Client: The target is the spore protease YyaC from Eubacteriales.

Target sequence: MFNNREYISAADDNSRYLLSNSIKKHIIKKYTKYNDVVIFCIGTDRATGDSLGPLVGTKLTKMGVKNVIGTIDRPVHAINIEEKINQLYDCYNKPLVLAVDACLGIYNHIGSMSVWAGSLNPGAGISKKLRSIGDISITGIVNKWSTNGIVQLQSTRLSIVMNMSEIIADSIYDALINNNI

Starting minibinder: QPTEEDKAFFNQIDELLEYYQTEIAPYGKPSPEEIRAFMEMLREFAKKIKEAGAEAVYETVQEVLEELEAVL

Folding the sequences together gives this model.
């Protein structure tokens, strides 16, 4: 049952370096099988805790990354995610999809980020199961897990989300640039 | 300062919570029977944690159990 995912704290002075190296390692394992890396960022600014993905996407776009889906202005959310996934595979031939989303977790993991090979299940803490996405997945734990995750996402401090979004965006950028991707 | 074993146990709690969100409560209204079954999984995990002496991890599992009990 357990895959023993590792978590990197945003409070760690080396967090950007550690996260970037982990992303790079996963991309290198898959790079020769794919034509393009596409960053797929999930969430909206309607709740502070749900804004992690679109903040990452917005920052990557401003840094000049071309293949980004999901920003503050053009979010990927529960209503349109199926269409956005279909458009992704229609527009890109053999993409490597790097999915980004917020999630909830135990208190000790608030402000921690994780990356793994495989998909993520969008919409942590909402009452609707959404289509999974990602060849490589990145999450940030924005608040404490609760049986009512929507309330937790709504009450999340924006400062934690902003800090993690900057580290995640910078780490993705570093991993893409260092591999000429 | 948590040990490497304590860190692994903390990570496993979040893997169990992901299992809950994806397999038990994807629509947000699991039955009391489903909740109790998941709570039993957590209690078995908590026994392992307590035997390992990971007190902070054990307390974290008890907090999750309290959340689940409150919605029964």
């Amino acid at each position: 049952m357990f895959n023993n995912r590792e978590y990197i704290s945003a409070a760690d002075d080396n967090s950007r370096y550690l996260l970037s190296n982990s992303i790079k390692k996963h991309i290198i394992k898959k790079y020769t099988k794919y034509n393009d890396v596409v960053i797929f960022c999930i969430g909206t600014d309607r709740a502070t805790g749900d804004s992690l993905g679109p903040l990452v996407g917005t920052k990557l776009t401003k840094m000049g990354v071309k293949n980004v889906i999901g920003t503050i202005d053009r979010p990927v959310h529960a209503i349109n995610i199926e269409e956005k996934i279909n458009q992704l595979y229609d527009c890109y031939n053999k993409p490597l999809v790097l999915a980004v989303d917020a999630c909830l977790g135990i208190y000790n993991h608030i402000g921690s980020m994780s990356v793994w090979a495989g998909s993520l299940n969008p919409g942590a803490g909402i009452s609707k199961k959404l289509r999974s996405i990602g060849d490589i997945s990145i999450t940030g734990i924005v608040n404490k897990w609760s049986t009512n995750g929507i309330v937790q996402l709504q009450s999340t401090r924006l400062s934690i989300v902003m800090n993690m979004s900057e580290i995640i965006a910078d780490s993705i950028y570093d991993a893409l640039i260092n591999n000429n991707i | 300062q948590p040990t490497e074993e304590d860190k692994a146990f903390f990570n496993q709690i979040d893997e169990l919570l992901e299992y809950y969100q994806t397999e038990i409560a994807p629509y947000g209204k699991p039955s009391p029977e489903e909740i109790r079954a998941f709570m039993e999984m957590l209690r078995e995990f908590a026994k392992k944690i307590k035997e390992a002496g990971a007190e902070a991890v054990y307390e974290t599992v008890q907090e999750v159990l309290e959340e689940l009990e409150a919605v029964l």

Consultant: All structures here, and all verdicts on whether binding rises, falls or holds, are computed rather than measured.

Client: The first step puts glycine in place of Asp14 and methionine in place of Leu17, in the binder's first helix. Asp14 touches target Gly105 and hydrogen-bonds to target His109 and the Ile106 backbone; Leu17 meets target Trp145. Can this variant out-bind the starting design in the predictions?

Consultant: No, it falls short, so the start remains the incumbent, our best design so far. Met17 still meets Trp145, but Gly14 only grazes target Tyr7 and His109. Losing the aspartate's hydrogen bonds probably hurts, and glycine tends to loosen helices.

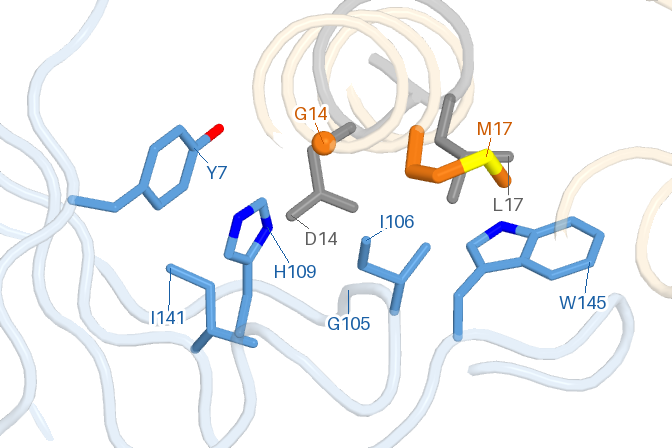
Glycine replacing Asp14 and methionine replacing Leu17 near target Ile106, His109 and Trp145, with old side chains gray, new ones orange and target residues blue. The close-ups each come from a single predicted structure, whose polar contacts are dashed; the text goes by what most predictions agree on, which may be fewer bonds.

Client: Next come serine in place of Glu15 and, in the second helix, tyrosine in place of Met41. Glu15 touches target Phe2 and hydrogen-bonds to the target backbone at Asn3 and Asn4; Met41 touches target Met1. Suppose I say predicted recognition suffers. True?

Consultant: True, and the incumbent stays. Ser15 keeps only the Asn3 bond, while Tyr41 lies against Phe2. A looser hold on the target's N-terminal loop may be responsible.

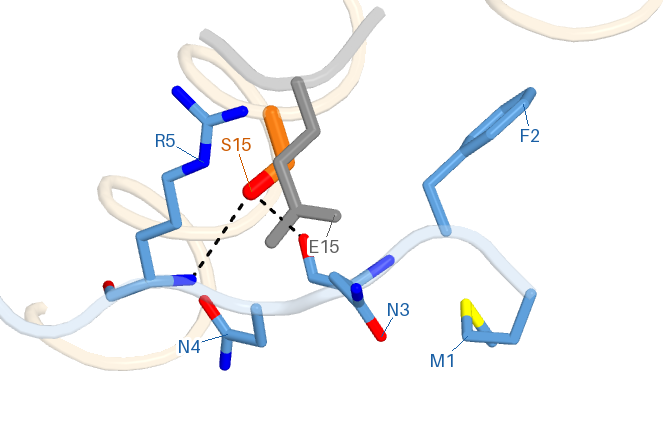
Serine in place of Glu15, beside target Phe2, Asn3 and Asn4.

Client: What about leucine in place of both Asn11 and Tyr20, in the first helix? Asn11 touches target Tyr7 and hydrogen-bonds to target His109; Tyr20 rests against target Trp145. Is modelled binding enhanced?

Consultant: No, it is greatly diminished. The leucines keep those neighbours, but the hydrogen bond goes, the binder shifts, and its Asp14 no longer nestles against target Gly105 and Ile106. Asn11's polar amide may help position the helix, though either mutation could contribute.

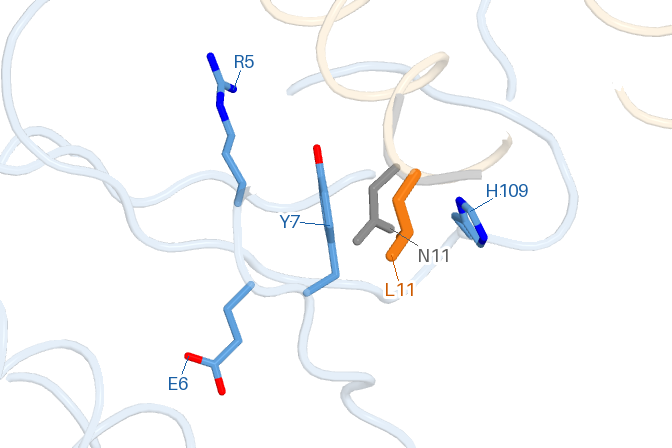
Leucine in place of Asn11, near target Tyr7 and His109.

Client: Now aspartate goes in place of both Glu15, at the target's N-terminal loop, and Glu67, which touches target Trp145 from the third helix. Is predicted binding lower or higher?

Consultant: Higher, and both mutations enter the incumbent. Asp15 keeps target Phe2 and the Asn3 backbone, trading the Asn4 bond for one to Asn3's side chain. Asp67 merely brushes target Trp145 and Thr147. The shorter acid may fit the loop better, but this step cannot divide the credit.

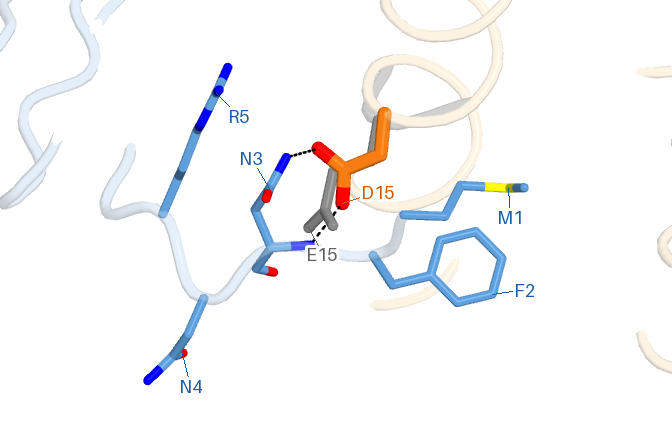
Aspartate in place of Glu15, beside target Phe2, Asn3 and Asn4.

Client: Take glycine in place of that Asp15, with isoleucine in place of Leu16, which contacts target Met1 and Phe2. Is this expected to out-bind the incumbent?

Consultant: No, it falls far short. Gly15 loses the bonds to target Asn3, Ile16 keeps only Phe2, and binder Gln12 and Phe45 let go of Phe2. Both new residues also favor helices less, which may compound the damage.

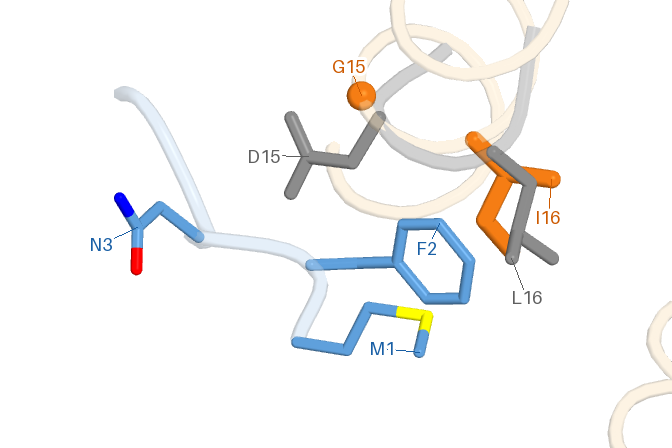
Glycine in place of Asp15 and isoleucine in place of Leu16, with target Met1, Phe2 and Asn3.

Client: Consider tryptophan in place of Leu16, beside target Met1 and Phe2, and methionine in place of Thr60, which meets target Ile106 from the third helix. Is it true that computed recognition is impaired?

Consultant: True, severely. No reliable binding arrangement emerges, so contacts cannot explain it. Both side chains grow, making crowding one possibility.

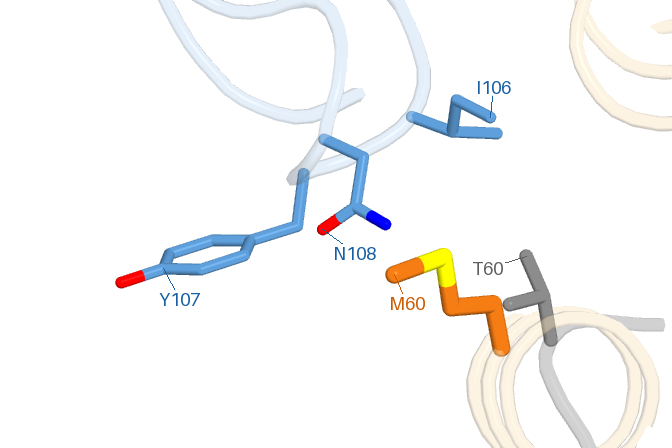
Methionine in place of Thr60, near target Ile106, Tyr107 and Asn108.

Client: The binder's loop takes asparagine in place of Tyr27, whose ring leans on target Lys129. Does that enhance predicted binding?

Consultant: No, it is essentially unaltered, and the incumbent keeps tyrosine. Asn27 skims target Ser127, Lys128 and Lys129, and binder Pro26 loses its backbone bond to Lys128. The ring appears dispensable here.

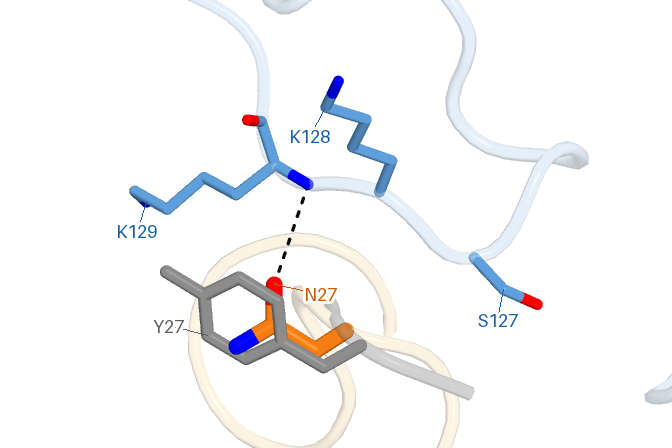
Asparagine in place of Tyr27, by target Ser127, Lys128 and Lys129.

Client: Then valine in place of Thr22, which touches target Asn121 from the first helix, and phenylalanine in place of Val71, which touches target Thr147 from the third. Does modelled binding go down or up?

Consultant: Up, so the incumbent takes both. Each keeps the same partner, leaving the gain unexplained by contacts. More nonpolar surface may be buried at either site.

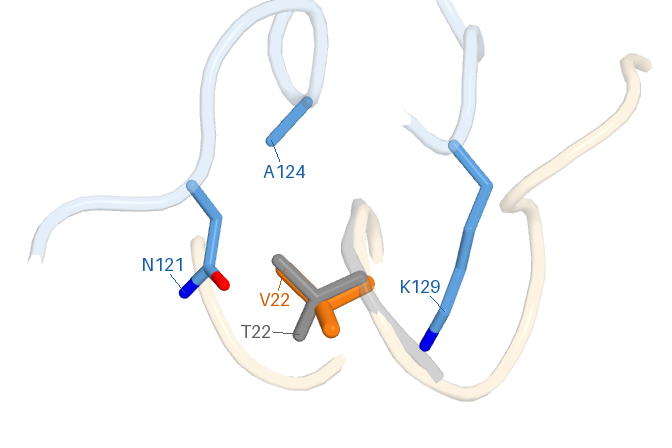
Valine in place of Thr22, near target Asn121, Ala124 and Lys129.

Client: Suppose we have aspartate in place of Asn11, the partner of target Tyr7 and His109, and valine in place of Thr60, against target Ile106. Can this beat the incumbent's predicted binding?

Consultant: No, it trails by a wide margin and cannot be placed on the target with confidence. Both mutations roughly preserve shape, so I suspect the added charge near binder Asp14 or the missing hydroxyl.

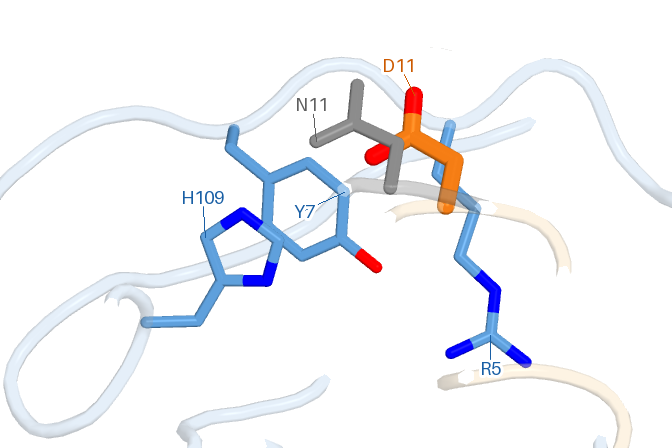
Aspartate in place of Asn11, with target Arg5, Tyr7 and His109.

Client: This step puts lysine in place of Glu18, a first-helix residue that salt-bridges to target Arg5 and hydrogen-bonds to target Asn121. Would it be true to expect impaired recognition?

Consultant: True, the predicted loss is large. The binder sits differently, with Lys18 pairing with target Asp101. Reversing the charge probably turns attraction to Arg5 into repulsion, and the new salt bridge does not seem to compensate.

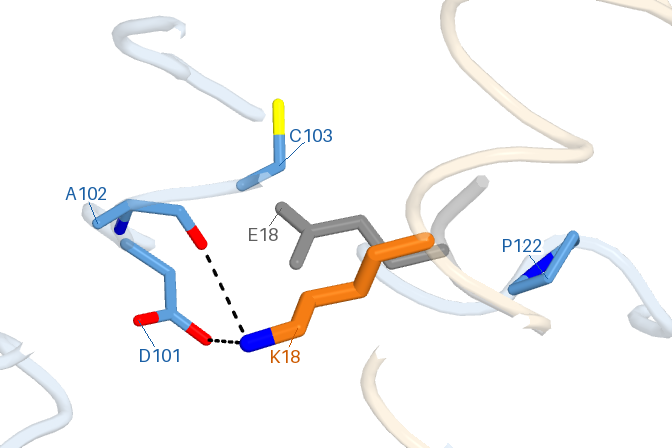
Lysine in place of Glu18 near target Asp101, Ala102 and Cys103, with the old binder laid onto the new pose.

Client: How about leucine in place of Tyr27, next to target Lys129, and tyrosine in place of Leu68, which meets target Trp145 from the third helix? Is computed binding enhanced?

Consultant: No, it drops sharply, with no trustworthy complex to inspect. Since position 27 tolerates asparagine, the bulkier, more polar Tyr68 is the likelier culprit, though it is not isolated.

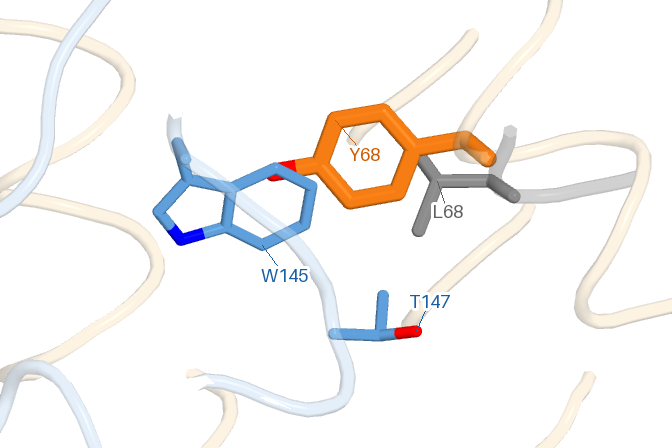
Tyrosine in place of Leu68, beside target Trp145 and Thr147.

Client: With only phenylalanine in place of Met41, the second-helix neighbour of target Met1, is predicted binding lower or higher?

Consultant: Much lower, and the binder's placement becomes uncertain. A rigid ring may not fit where flexible methionine does, which would agree with the earlier loss involving tyrosine here.

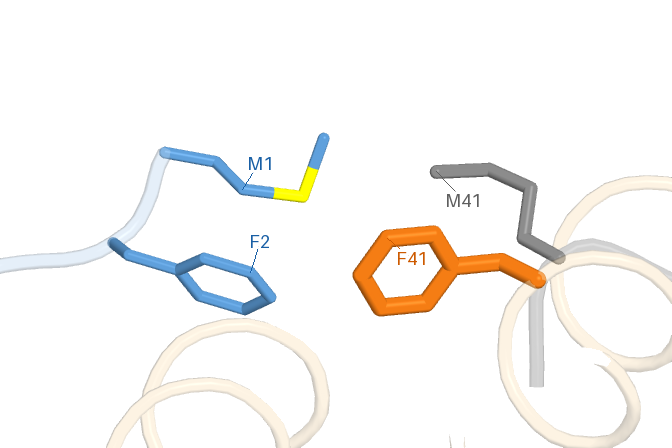
Phenylalanine in place of Met41 near target Met1 and Phe2, with the variant laid onto the earlier design's pose.

Client: Now methionine in place of Phe45, which reaches target Phe2 from the second helix, and tryptophan in place of Phe71, on target Thr147. Can that out-bind the incumbent, as modelled?

Consultant: No, it falls well short. Both keep their partners, though binder Asp15 sits less snugly against target Asn3. That hardly explains so large a drop; losing the aromatic pairing with Phe2 may contribute.

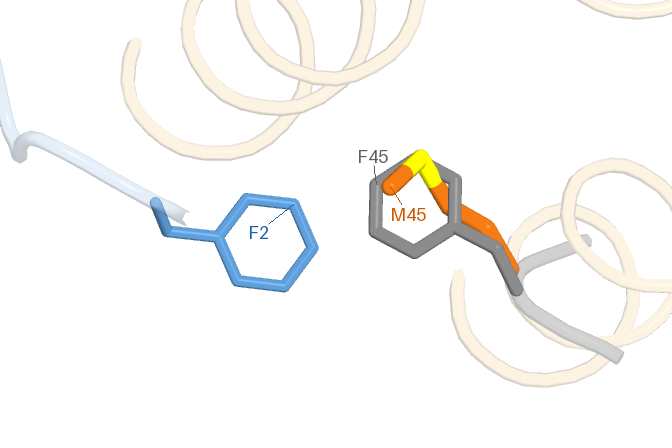
Methionine in place of Phe45, beside target Phe2.

Client: Glutamate returns in place of Asp15, which holds target Phe2 and Asn3, along with asparagine in place of Tyr27, by target Lys129. Say predicted recognition is impaired. True?

Consultant: True. Glu15 regains the backbone bond to target Asn4 but loses the bond to Asn3's side chain, and Asn27 makes only glancing contact. Binder Gln21 and Pro26 lose bonds to the target backbone too. Since Asn27 alone ties in an earlier incumbent, this suggests that position 15 prefers aspartate.

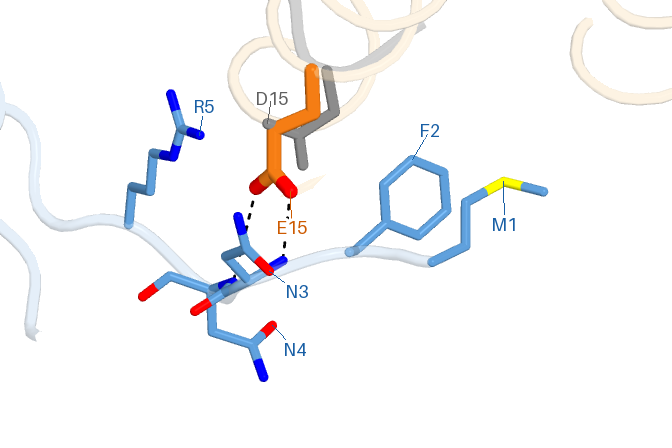
Glutamate in place of Asp15, with target Phe2, Asn3 and Asn4.

Client: Next is glutamate in place of Gln12, which touches target Phe2 from the first helix, and glutamine in place of Phe71, against target Thr147. Is expected binding enhanced?

Consultant: No, it is much diminished, although Gln71 adds a hydrogen bond to Thr147. Glu12 finds no lasting partner, and binder Met41 leaves target Met1. A charge may be unwelcome beside Phe2's ring, or the new bond may be a poor exchange for nonpolar contact.

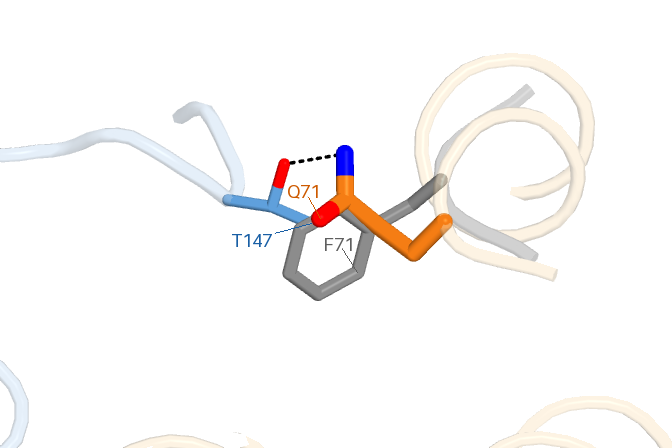
Glutamine in place of Phe71, beside target Thr147.

Client: In the first helix, take leucine in place of Phe10, which covers target Ile106 and Asn108, and glutamine in place of Glu18, the partner of target Arg5 and Asn121. Is computed binding lower or higher?

Consultant: Lower. Leu10 keeps both neighbours, while Gln18 gives up its partners for a backbone hydrogen bond to target Leu104. As with lysine, losing the Arg5 salt bridge is a plausible cause, though the smaller Leu10 may share the blame.

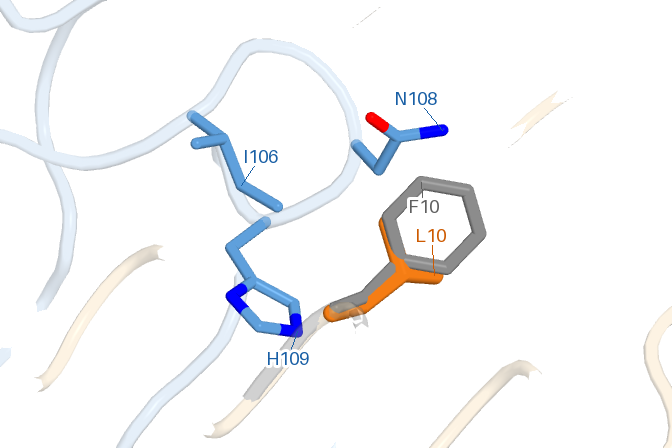
Leucine in place of Phe10, near target Ile106, Asn108 and His109.

Client: What of aspartate in place of Gln21, a first-helix residue that touches target Ala124 and hydrogen-bonds to its backbone? Can it out-bind the incumbent in the predictions?

Consultant: Yes, it can, and it becomes the incumbent. Asp21 lies against target Ala124 and Gly125, exchanging the backbone bond for a hydrogen bond to target Trp145. The short carboxylate probably sits well to accept that bond from the indole NH.

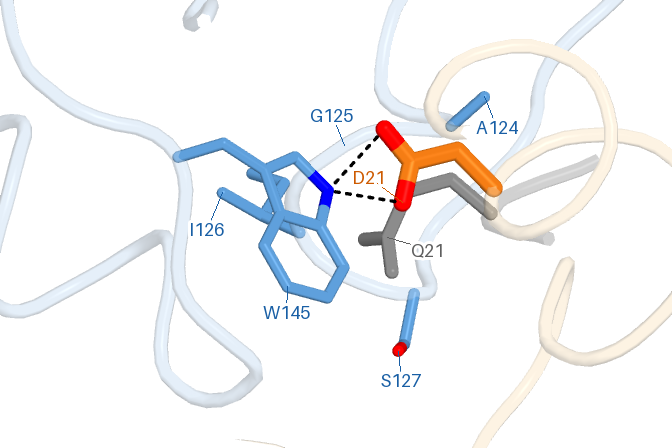
Aspartate in place of Gln21, with target Ala124, Gly125 and Trp145.

Client: Which design is best overall?

Consultant: This incumbent, carrying the mutations to Asp15, Asp21, Val22, Asp67 and Phe71. It is predicted to bind far better than the start, with a confidently modelled interface.

Final sequence: QPTEEDKAFFNQIDDLLEYYDVEIAPYGKPSPEEIRAFMEMLREFAKKIKEAGAEAVYETVQEVLEDLEAFL

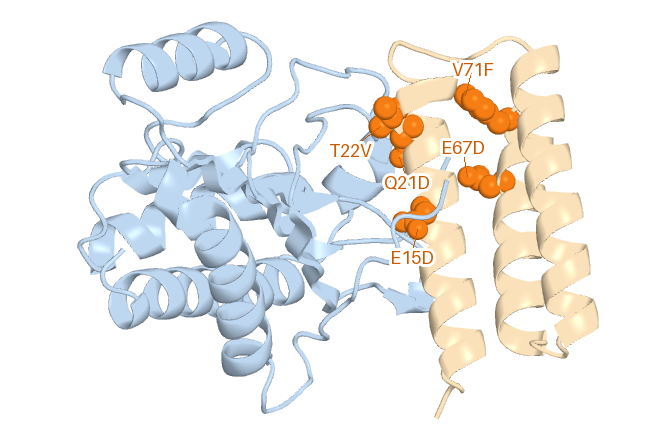
The whole final complex, with the target pale blue, the binder pale orange and side chains that differ from the start as orange spheres.

Client: So what does this target want from a binder?

Consultant: The predictions favor a first helix with well-placed polar groups: Asn11 and Asp14 for target His109, Asp15 for target Asn3, Glu18 for target Arg5, and Asp21 for target Trp145. Among the gains, only Asp21's is isolated.

They also favor nonpolar cover at three sites: binder Leu16 and Phe45 on target Phe2; binder Phe10 and Ile13, with Thr60, on target Ile106; and binder Leu17, Tyr20, Val64 and Leu68 around target Trp145. At the binder's edges, nonpolar Val22 and Phe71 are favored as a pair, while Pro26 bonds through its backbone to target Lys128 and Lys129.

The clearest things to avoid in the binder are a positive charge at 18 and an aromatic ring at 41. Less certainly, because the mutations come paired, the predictions disfavor glycine at 14 or 15, acids at 11 or 12, and larger side chains at 16, 60 or 68.